# Interface mutations in a minibinder against a RelE/ParE family toxin

The starting design is a 94-residue minibinder that lays a five-stranded sheet across a mostly helical face of its target, a RelE/ParE family toxin from a *Brevundimonas* type II toxin-antitoxin system.

Target sequence: MRVRFAAFARQELIEVGDYIATDNRSAARRYVAGLKAHCEALRHFPRRFTACPEFGSGLHRTRYRSHDIYCSVEGEIVLVERIVHTMRDTSTLSFTRRE

Starting binder sequence: DNNVYIIVVHDVILVQGEYSKRMYRKMKKLGKEIEKRAKELGVKLEEVELEEDDEEVELYLLPDENYVDEVLKIVEELAKELGFKIVEVIYVNN

Predicted complex (target, then binder):
């Protein structure tokens, strides 16, 4: 199984890094690296996945520190769709998965 | 369990495992032993940080950019010596 990042997630990851770097560039690098690593290891830690039926079938969530990561699985690919702060209102989120 | 993943992201090395008090203590010891071995060998290691939340323990390692491979070797050797099972070594963007 391979992990890929959708366009929204790639941009959101940049924004997370930029936000933290305002205060501490080393902390930003560490956080971004850890978040990427968490996603890359998803195929080996199935307990990290929590189903999100409220957003339709096939969508799962995992948390890294202060961020929720939404992903879907198609065949042998885990697609990271969104990376959002745990306090964000998710009612308006868009996903590339059809449901 | 003793399962860990080693992830290399550019010039950063991360060791991640599921949270438990035992995993936290083992990772803490691993970080200390890596620092000791790097110092003994003259291998430049700029940062070592241990972090956790309710799901995982993460050891963050920042080697000098010219010493990534050397630090990775130390990490793999010491993780095995301390009883971790390295499930996979993952290179991001390779």
């Amino acid at each position: 199984m391979r992990v890929r990042f959708a366009a929204f997630a790639r941009q959101e990851l940049i924004e997370v890094g930029d936000y933290i770097a305002t205060d501490n560039r080393s902390a930003a690098r560490r956080y971004v690296a850890g978040l990427k690593a968490h996603c890359e290891a998803l195929r080996h830690f199935p307990r990290r996945f929590t189903a999100c039926p409220e957003f339709g079938s096939g969508l799962h969530r995992t948390r890294y520190r202060s961020h929720d990561i939404y992903c879907s699985v198609e065949g042998e690919i885990v697609l990271v769709e969104r990376i959002v702060h745990t306090m964000r209102d998710t009612s308006t989120l868009s996903f590339t998965r059809r449901e | 369990d003793n399962n860990v993943y080693i992830i290399v992201v550019h010039d950063v090395i991360l060791v991640q495992g599921e949270y438990s008090k035992r995993m936290y203590r083992k990772m803490k010891k691993l970080g200390k032993e890596i620092e000791k071995r790097a110092k003994e060998l003259g291998v430049k290691l700029e940062e070592v940080e241990l972090e956790e939340d309710d799901e995982e323990v993460e050891l963050y390692l920042l080697p000098d950019e010219n010493y990534v491979d050397e630090v990775l070797k130390i990490v793999e050797e010491l993780a095995k010596e301390l009883g971790f099972k390295i499930v996979e070594v993952i290179y991001v963007n390779n």

All structures here are computer models, and every effect on binding is predicted from them rather than measured.

The binder's Ile7, Val9, Val12 and Leu14 cover the target's Ala33 and Ala37, while its Tyr60 and Leu62 rest against target Arg30 and Arg29. Around them, acidic binder residues pair with the target's Arg30, Arg43, Arg47, Arg48 and Arg65. All mutations are in the binder, and each variant is compared with the parent sequence, the best design up to that point.

## 1. Gln16Trp + Ile90Arg

Gln16Trp + Ile90Arg is predicted to impair binding severely. Both original residues only graze the target, Gln16 near its Ala37 and His38, and Ile90 near its Glu40 and Arg43. The variant cannot be placed reliably. The larger side chains may not fit, but their effects cannot be separated.

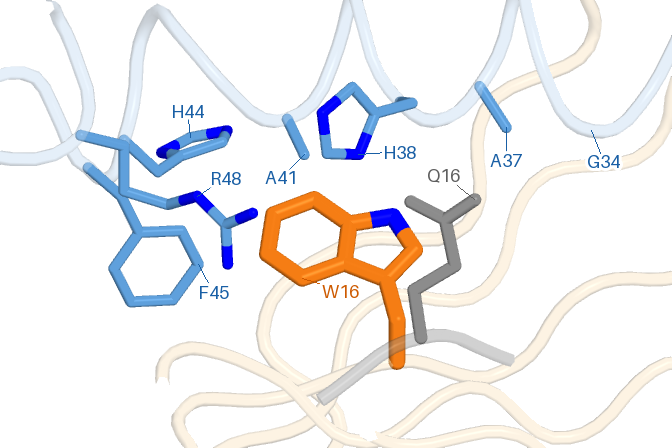
Gln16Trp near target Ala37, His38 and Phe45, with the old side chain gray, the new one orange and target residues blue. In every panel, a dashed line is a polar contact in that particular model; the discussion ignores those that don't recur across predictions.

## 2. Tyr60Arg + Leu62Arg

With Tyr60Arg + Leu62Arg, the modelled interaction gets much weaker. These strand 4 positions lie against target Arg30 and Arg29 in the parent sequence, so charge repulsion is a plausible reason why no dependable binding mode emerges.

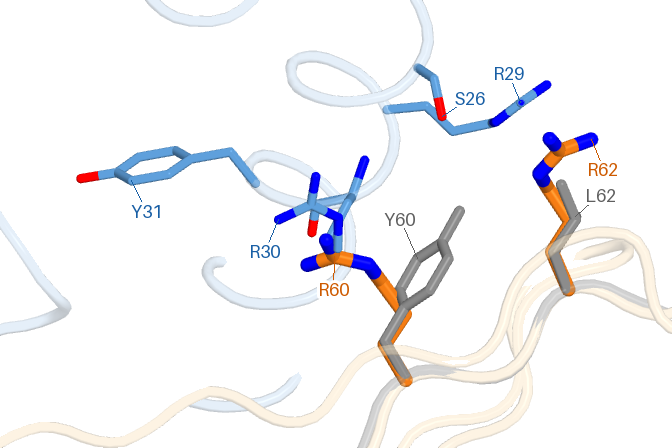
Tyr60Arg + Leu62Arg, superimposed on the parent's pose, beside target Ser26, Arg29 and Arg30.

## 3. Asp53Asn

Asp53Asn alone makes the design far less likely to bind, by the model. The loop aspartate forms a salt bridge with target Arg65, and with the neutral amide the binder's placement becomes uncertain. Since the side chains are similar in shape, charge probably matters here.

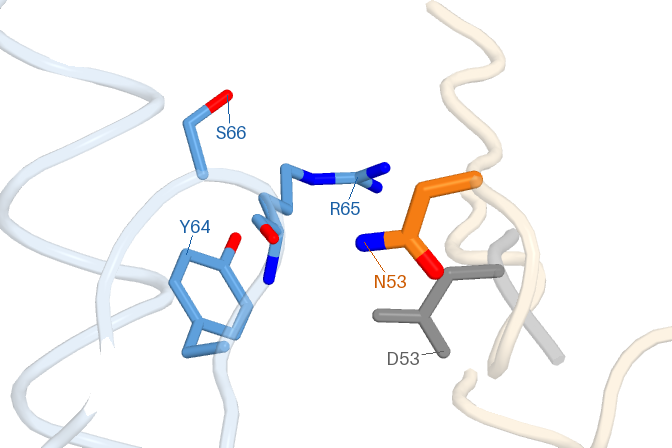
Asp53Asn with target Tyr64, Arg65 and Ser66.

## 4. Glu56Gly + Tyr60Phe

Glu56Gly + Tyr60Phe is predicted to destabilize the complex. In the parent sequence, Glu56 hydrogen-bonds to target His38 and pairs with target Arg48, while Tyr60 leans on target Arg30. Glycine cannot make those bonds and may loosen strand 4, but with two mutations and no trustworthy pose, the cause remains open.

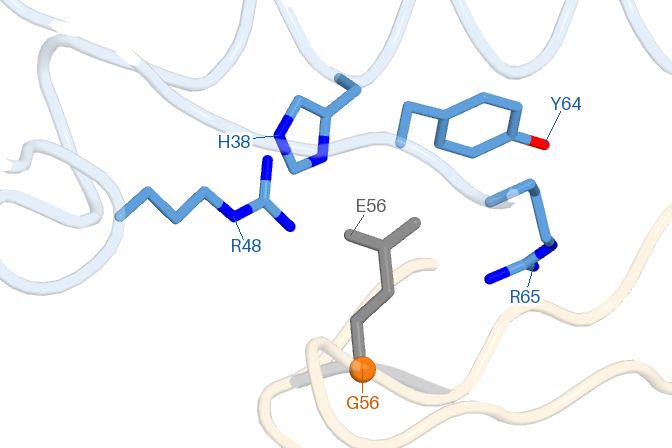
Glu56Gly, overlaid on the parent's pose, with target His38, Arg48 and Tyr64.

## 5. Leu14Val + Glu52Ser

With Leu14Val + Glu52Ser, the modelled interface improves, and this variant becomes the parent sequence. On strand 2, Leu14 contacts target Ala33, whereas valine meets Ala37 as well. Position 52 only skims target Arg65 before and after.

Elsewhere, binder Asp11 gains a salt bridge to target Arg29 as binder Val12 leaves that residue, and binder Tyr60 reaches target Gly34 and Tyr64. A compact, strand-favoring valine may seat the sheet better, although neither mutation is tested alone.

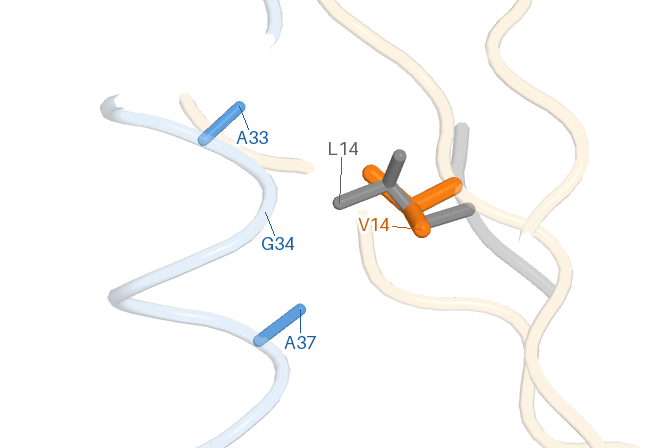
Leu14Val facing target Ala33, Gly34 and Ala37.

## 6. Tyr60Phe

Tyr60Phe by itself makes the modelled interaction much stronger and is carried forward. The ring stays against target Arg30 and Gly34, giving up only the hydrogen bond to target Tyr64. That bond may not repay the cost of removing a hydroxyl from water. The result also points to Glu56Gly as the liability in variant 4, though the parent sequence differs.

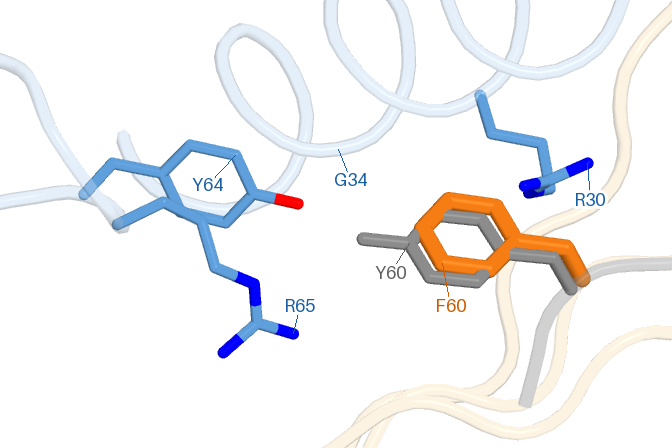
Tyr60Phe among target Arg30, Gly34 and Tyr64.

## 7. Glu51Trp + Val92Glu

Glu51Trp + Val92Glu leaves predicted binding about the same and is not retained. Position 51 exchanges a salt bridge to target Arg30 for contact with target Tyr64 and Arg65. On strand 5, Glu92 gains a salt bridge to target Lys36 but brings negative charge beside target Glu40, which valine simply touches. Gains and losses may cancel.

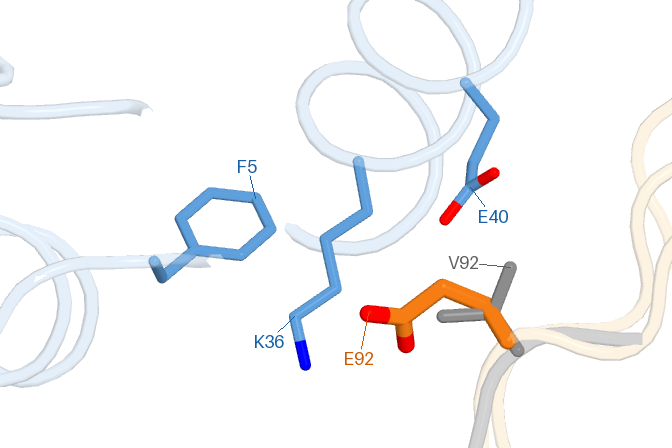
Val92Glu with target Phe5, Lys36 and Glu40.

## 8. Glu18Pro + Glu58Asp

Glu18Pro + Glu58Asp is roughly neutral in the model, so the parent sequence stands. Proline loses the contacts of Glu18 with target Phe45 and Arg47. The shorter Asp58 loses target Tyr64 but keeps the salt bridge to target Arg65. The lost contacts appear dispensable in this combination.

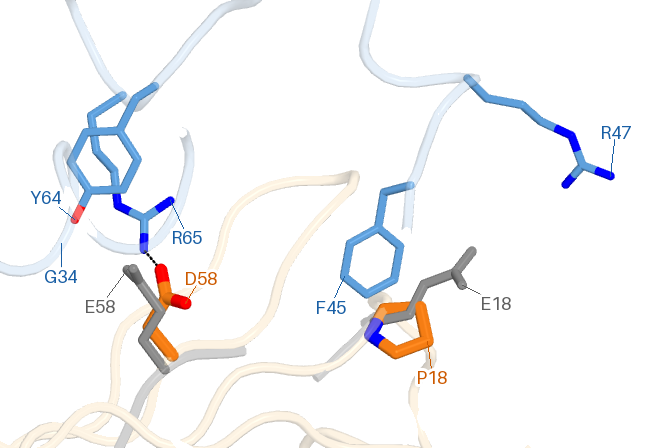
Glu18Pro + Glu58Asp with target Phe45, Arg47, Tyr64 and Arg65.

## 9. Glu55Arg + Phe60Gln

Under Glu55Arg + Phe60Gln, the modelled interface deteriorates. Loop position 55 makes little contact in either form. Gln60 hydrogen-bonds to the target's Arg30 backbone and Tyr64 but no longer covers its Gly34, and binder Glu51 and Glu58 lose their salt bridges. This fits a preference for a nonpolar ring at position 60, although the charge reversal at 55 may contribute.

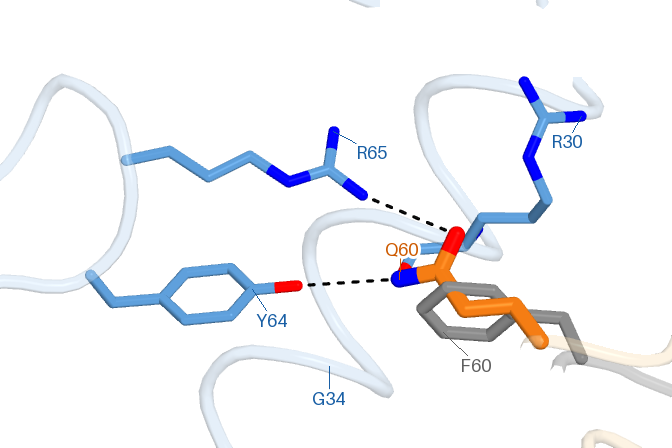
Phe60Gln beside target Arg30, Gly34 and Tyr64.

## 10. Glu56Ile

Glu56Ile is predicted to destabilize the complex greatly. Isoleucine rests against target Phe45 and Arg48 but cannot reproduce the glutamate's hydrogen bond to target His38 or its salt bridge to Arg48. Binder positions 56 and 58 also lose target Tyr64. New contacts elsewhere do not compensate, suggesting that this site needs a carboxylate.

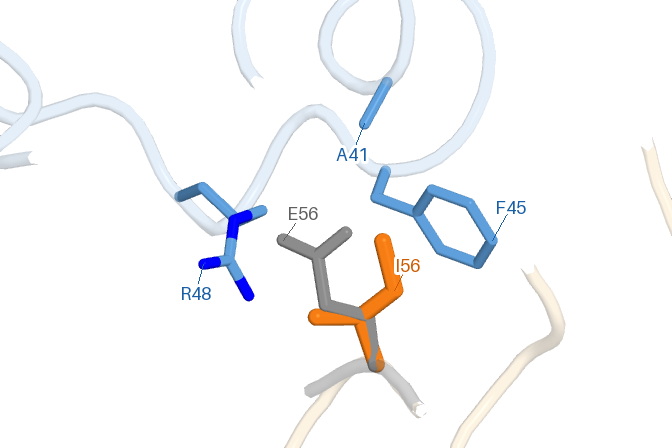
Glu56Ile near target Ala41, Phe45 and Arg48, with the parent binder superimposed on the new pose.

## 11. Val92Asp

Val92Asp has little effect on the modelled interaction and is not adopted. Valine's contact with target Glu40 gives way to two neighboring negative charges, while binder Asn94 picks up target Phe5. As in variant 7, position 92 seems to tolerate an acid.

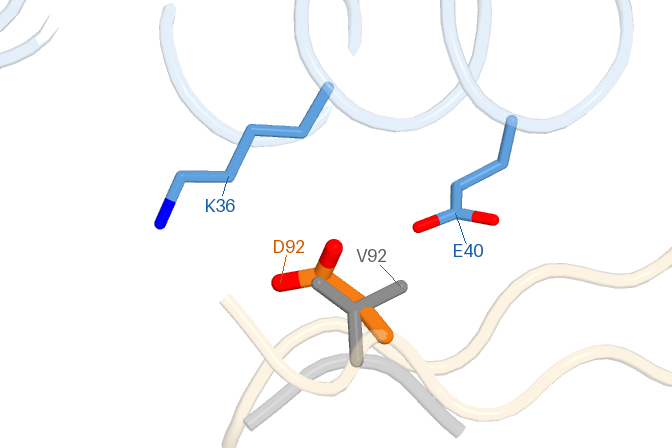
Val92Asp next to target Lys36 and Glu40.

## 12. Glu56Ala + Glu58Asn

With Glu56Ala + Glu58Asn, the modelled interface deteriorates sharply. The two glutamates engage target His38, Arg48, Tyr64 and Arg65, whereas alanine merely brushes Arg48 and asparagine finds no lasting partner. Given variant 10, the loss at position 56 could be sufficient, so the share of position 58 is unknown.

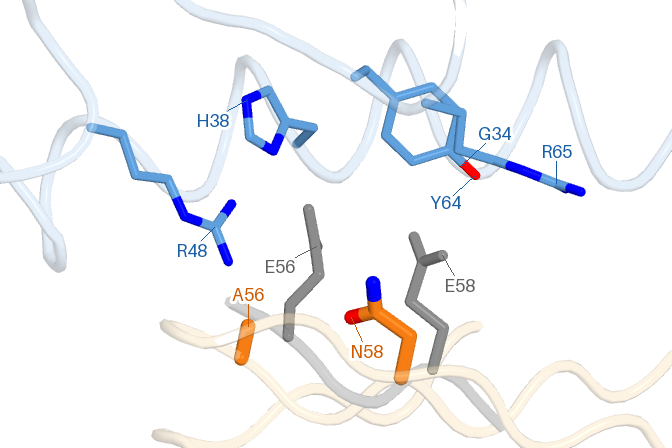
Glu56Ala + Glu58Asn with target His38, Arg48, Tyr64 and Arg65.

## 13. Glu55Gln + Leu62Ile

After Glu55Gln + Leu62Ile, the design is about as likely to bind, by the model, and the parent sequence is kept. Previously marginal, position 55 now hydrogen-bonds to target Arg48 and Arg63, while Ile62 largely loses leucine's contact with target Arg29 and Arg30. The changes may offset each other.

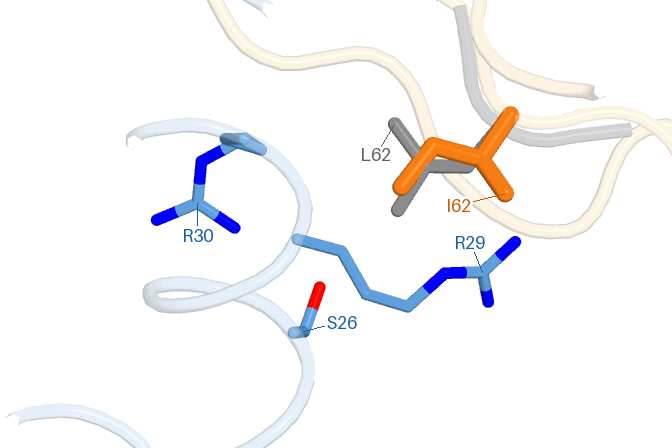
Leu62Ile near target Ser26, Arg29 and Arg30.

## 14. Glu51Gln + Glu88Pro

Glu51Gln + Glu88Pro weakens the modelled interaction. Position 51 loses its salt bridge to target Arg30, and position 88 its hydrogen bond to target His44. Proline, lacking a backbone amide hydrogen, may also disturb strand 5. Either mutation could be responsible.

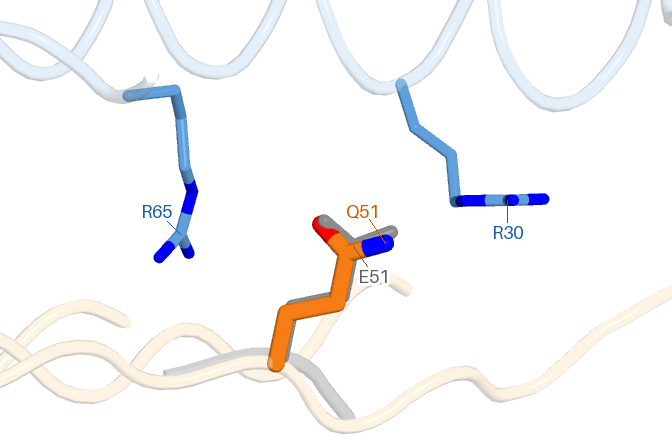
Glu51Gln with target Arg30 and Arg65.

## 15. Asp53Ser + Val92Phe

Asp53Ser + Val92Phe is predicted to impair binding. In this parent sequence Asp53 scarcely reaches target Arg65, and serine is no different. Phe92 keeps target Glu40 and adds target Phe5 and Lys36. These contacts do not explain the decline, although removing the charge at position 53 echoes variant 3.

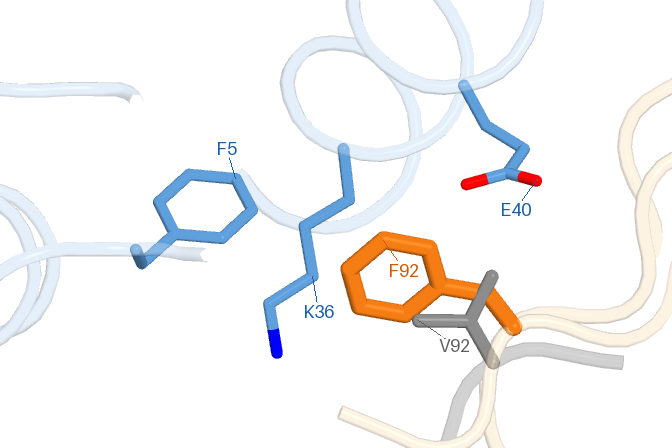
Val92Phe beside target Phe5, Lys36 and Glu40.

## 16. Tyr5Ala + Ile7Val

Tyr5Ala + Ile7Val is predicted to stabilize the complex, and both strand 1 mutations are kept. Alanine largely surrenders the tyrosine's contacts with target His44 and Phe45, while Val7 stays on target Ala37. Binder Gln16 now also meets Ala37 and hydrogen-bonds to the target backbone at Gly34 and His38. Smaller side chains may let the sheet settle closer, but neither mutation can be credited alone.

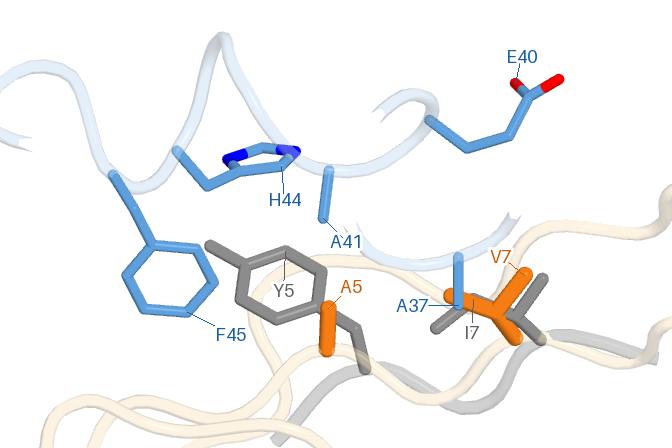
Tyr5Ala + Ile7Val facing target Ala37, Ala41, His44 and Phe45.

## The resulting design

Variant 16 is the best overall and is predicted to bind far better than the starting design. It carries Tyr5Ala + Ile7Val + Leu14Val + Glu52Ser + Tyr60Phe.

Final binder sequence: DNNVAIVVVHDVIVVQGEYSKRMYRKMKKLGKEIEKRAKELGVKLEEVELESDDEEVELFLLPDENYVDEVLKIVEELAKELGFKIVEVIYVNN

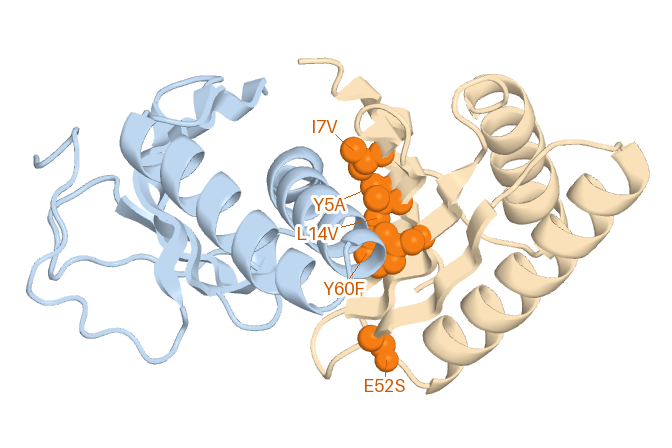
The final complex, with the target pale blue, the binder pale orange and side chains that differ from the start as orange spheres.

## What the target wants from a binder

The predictions favor a flat, nonpolar center surrounded by acids. In the confidently modelled final interface, binder valines 7, 9, 12 and 14 cover target Ala33 and Ala37, and binder Gln16 bonds to the helix backbone. Binder position 60 does best with phenylalanine over target Arg30 and Gly34, the only gain traced to a single mutation.

Among the binder's acids, the evidence is clearest for Glu56, facing target His38 and Arg48, and for Asp53, although the latter's salt bridge does not persist. Binder Glu51 and Glu58 complement target Arg30 and Arg65, with less direct support, while positions 18 and 92 appear more permissive.

The predictions argue against neutralizing binder positions 53 or 56. Less certainly, because the mutations come in pairs, they also disfavor arginine opposite target Arg29 and Arg30, and added bulk where the sheet meets the helix.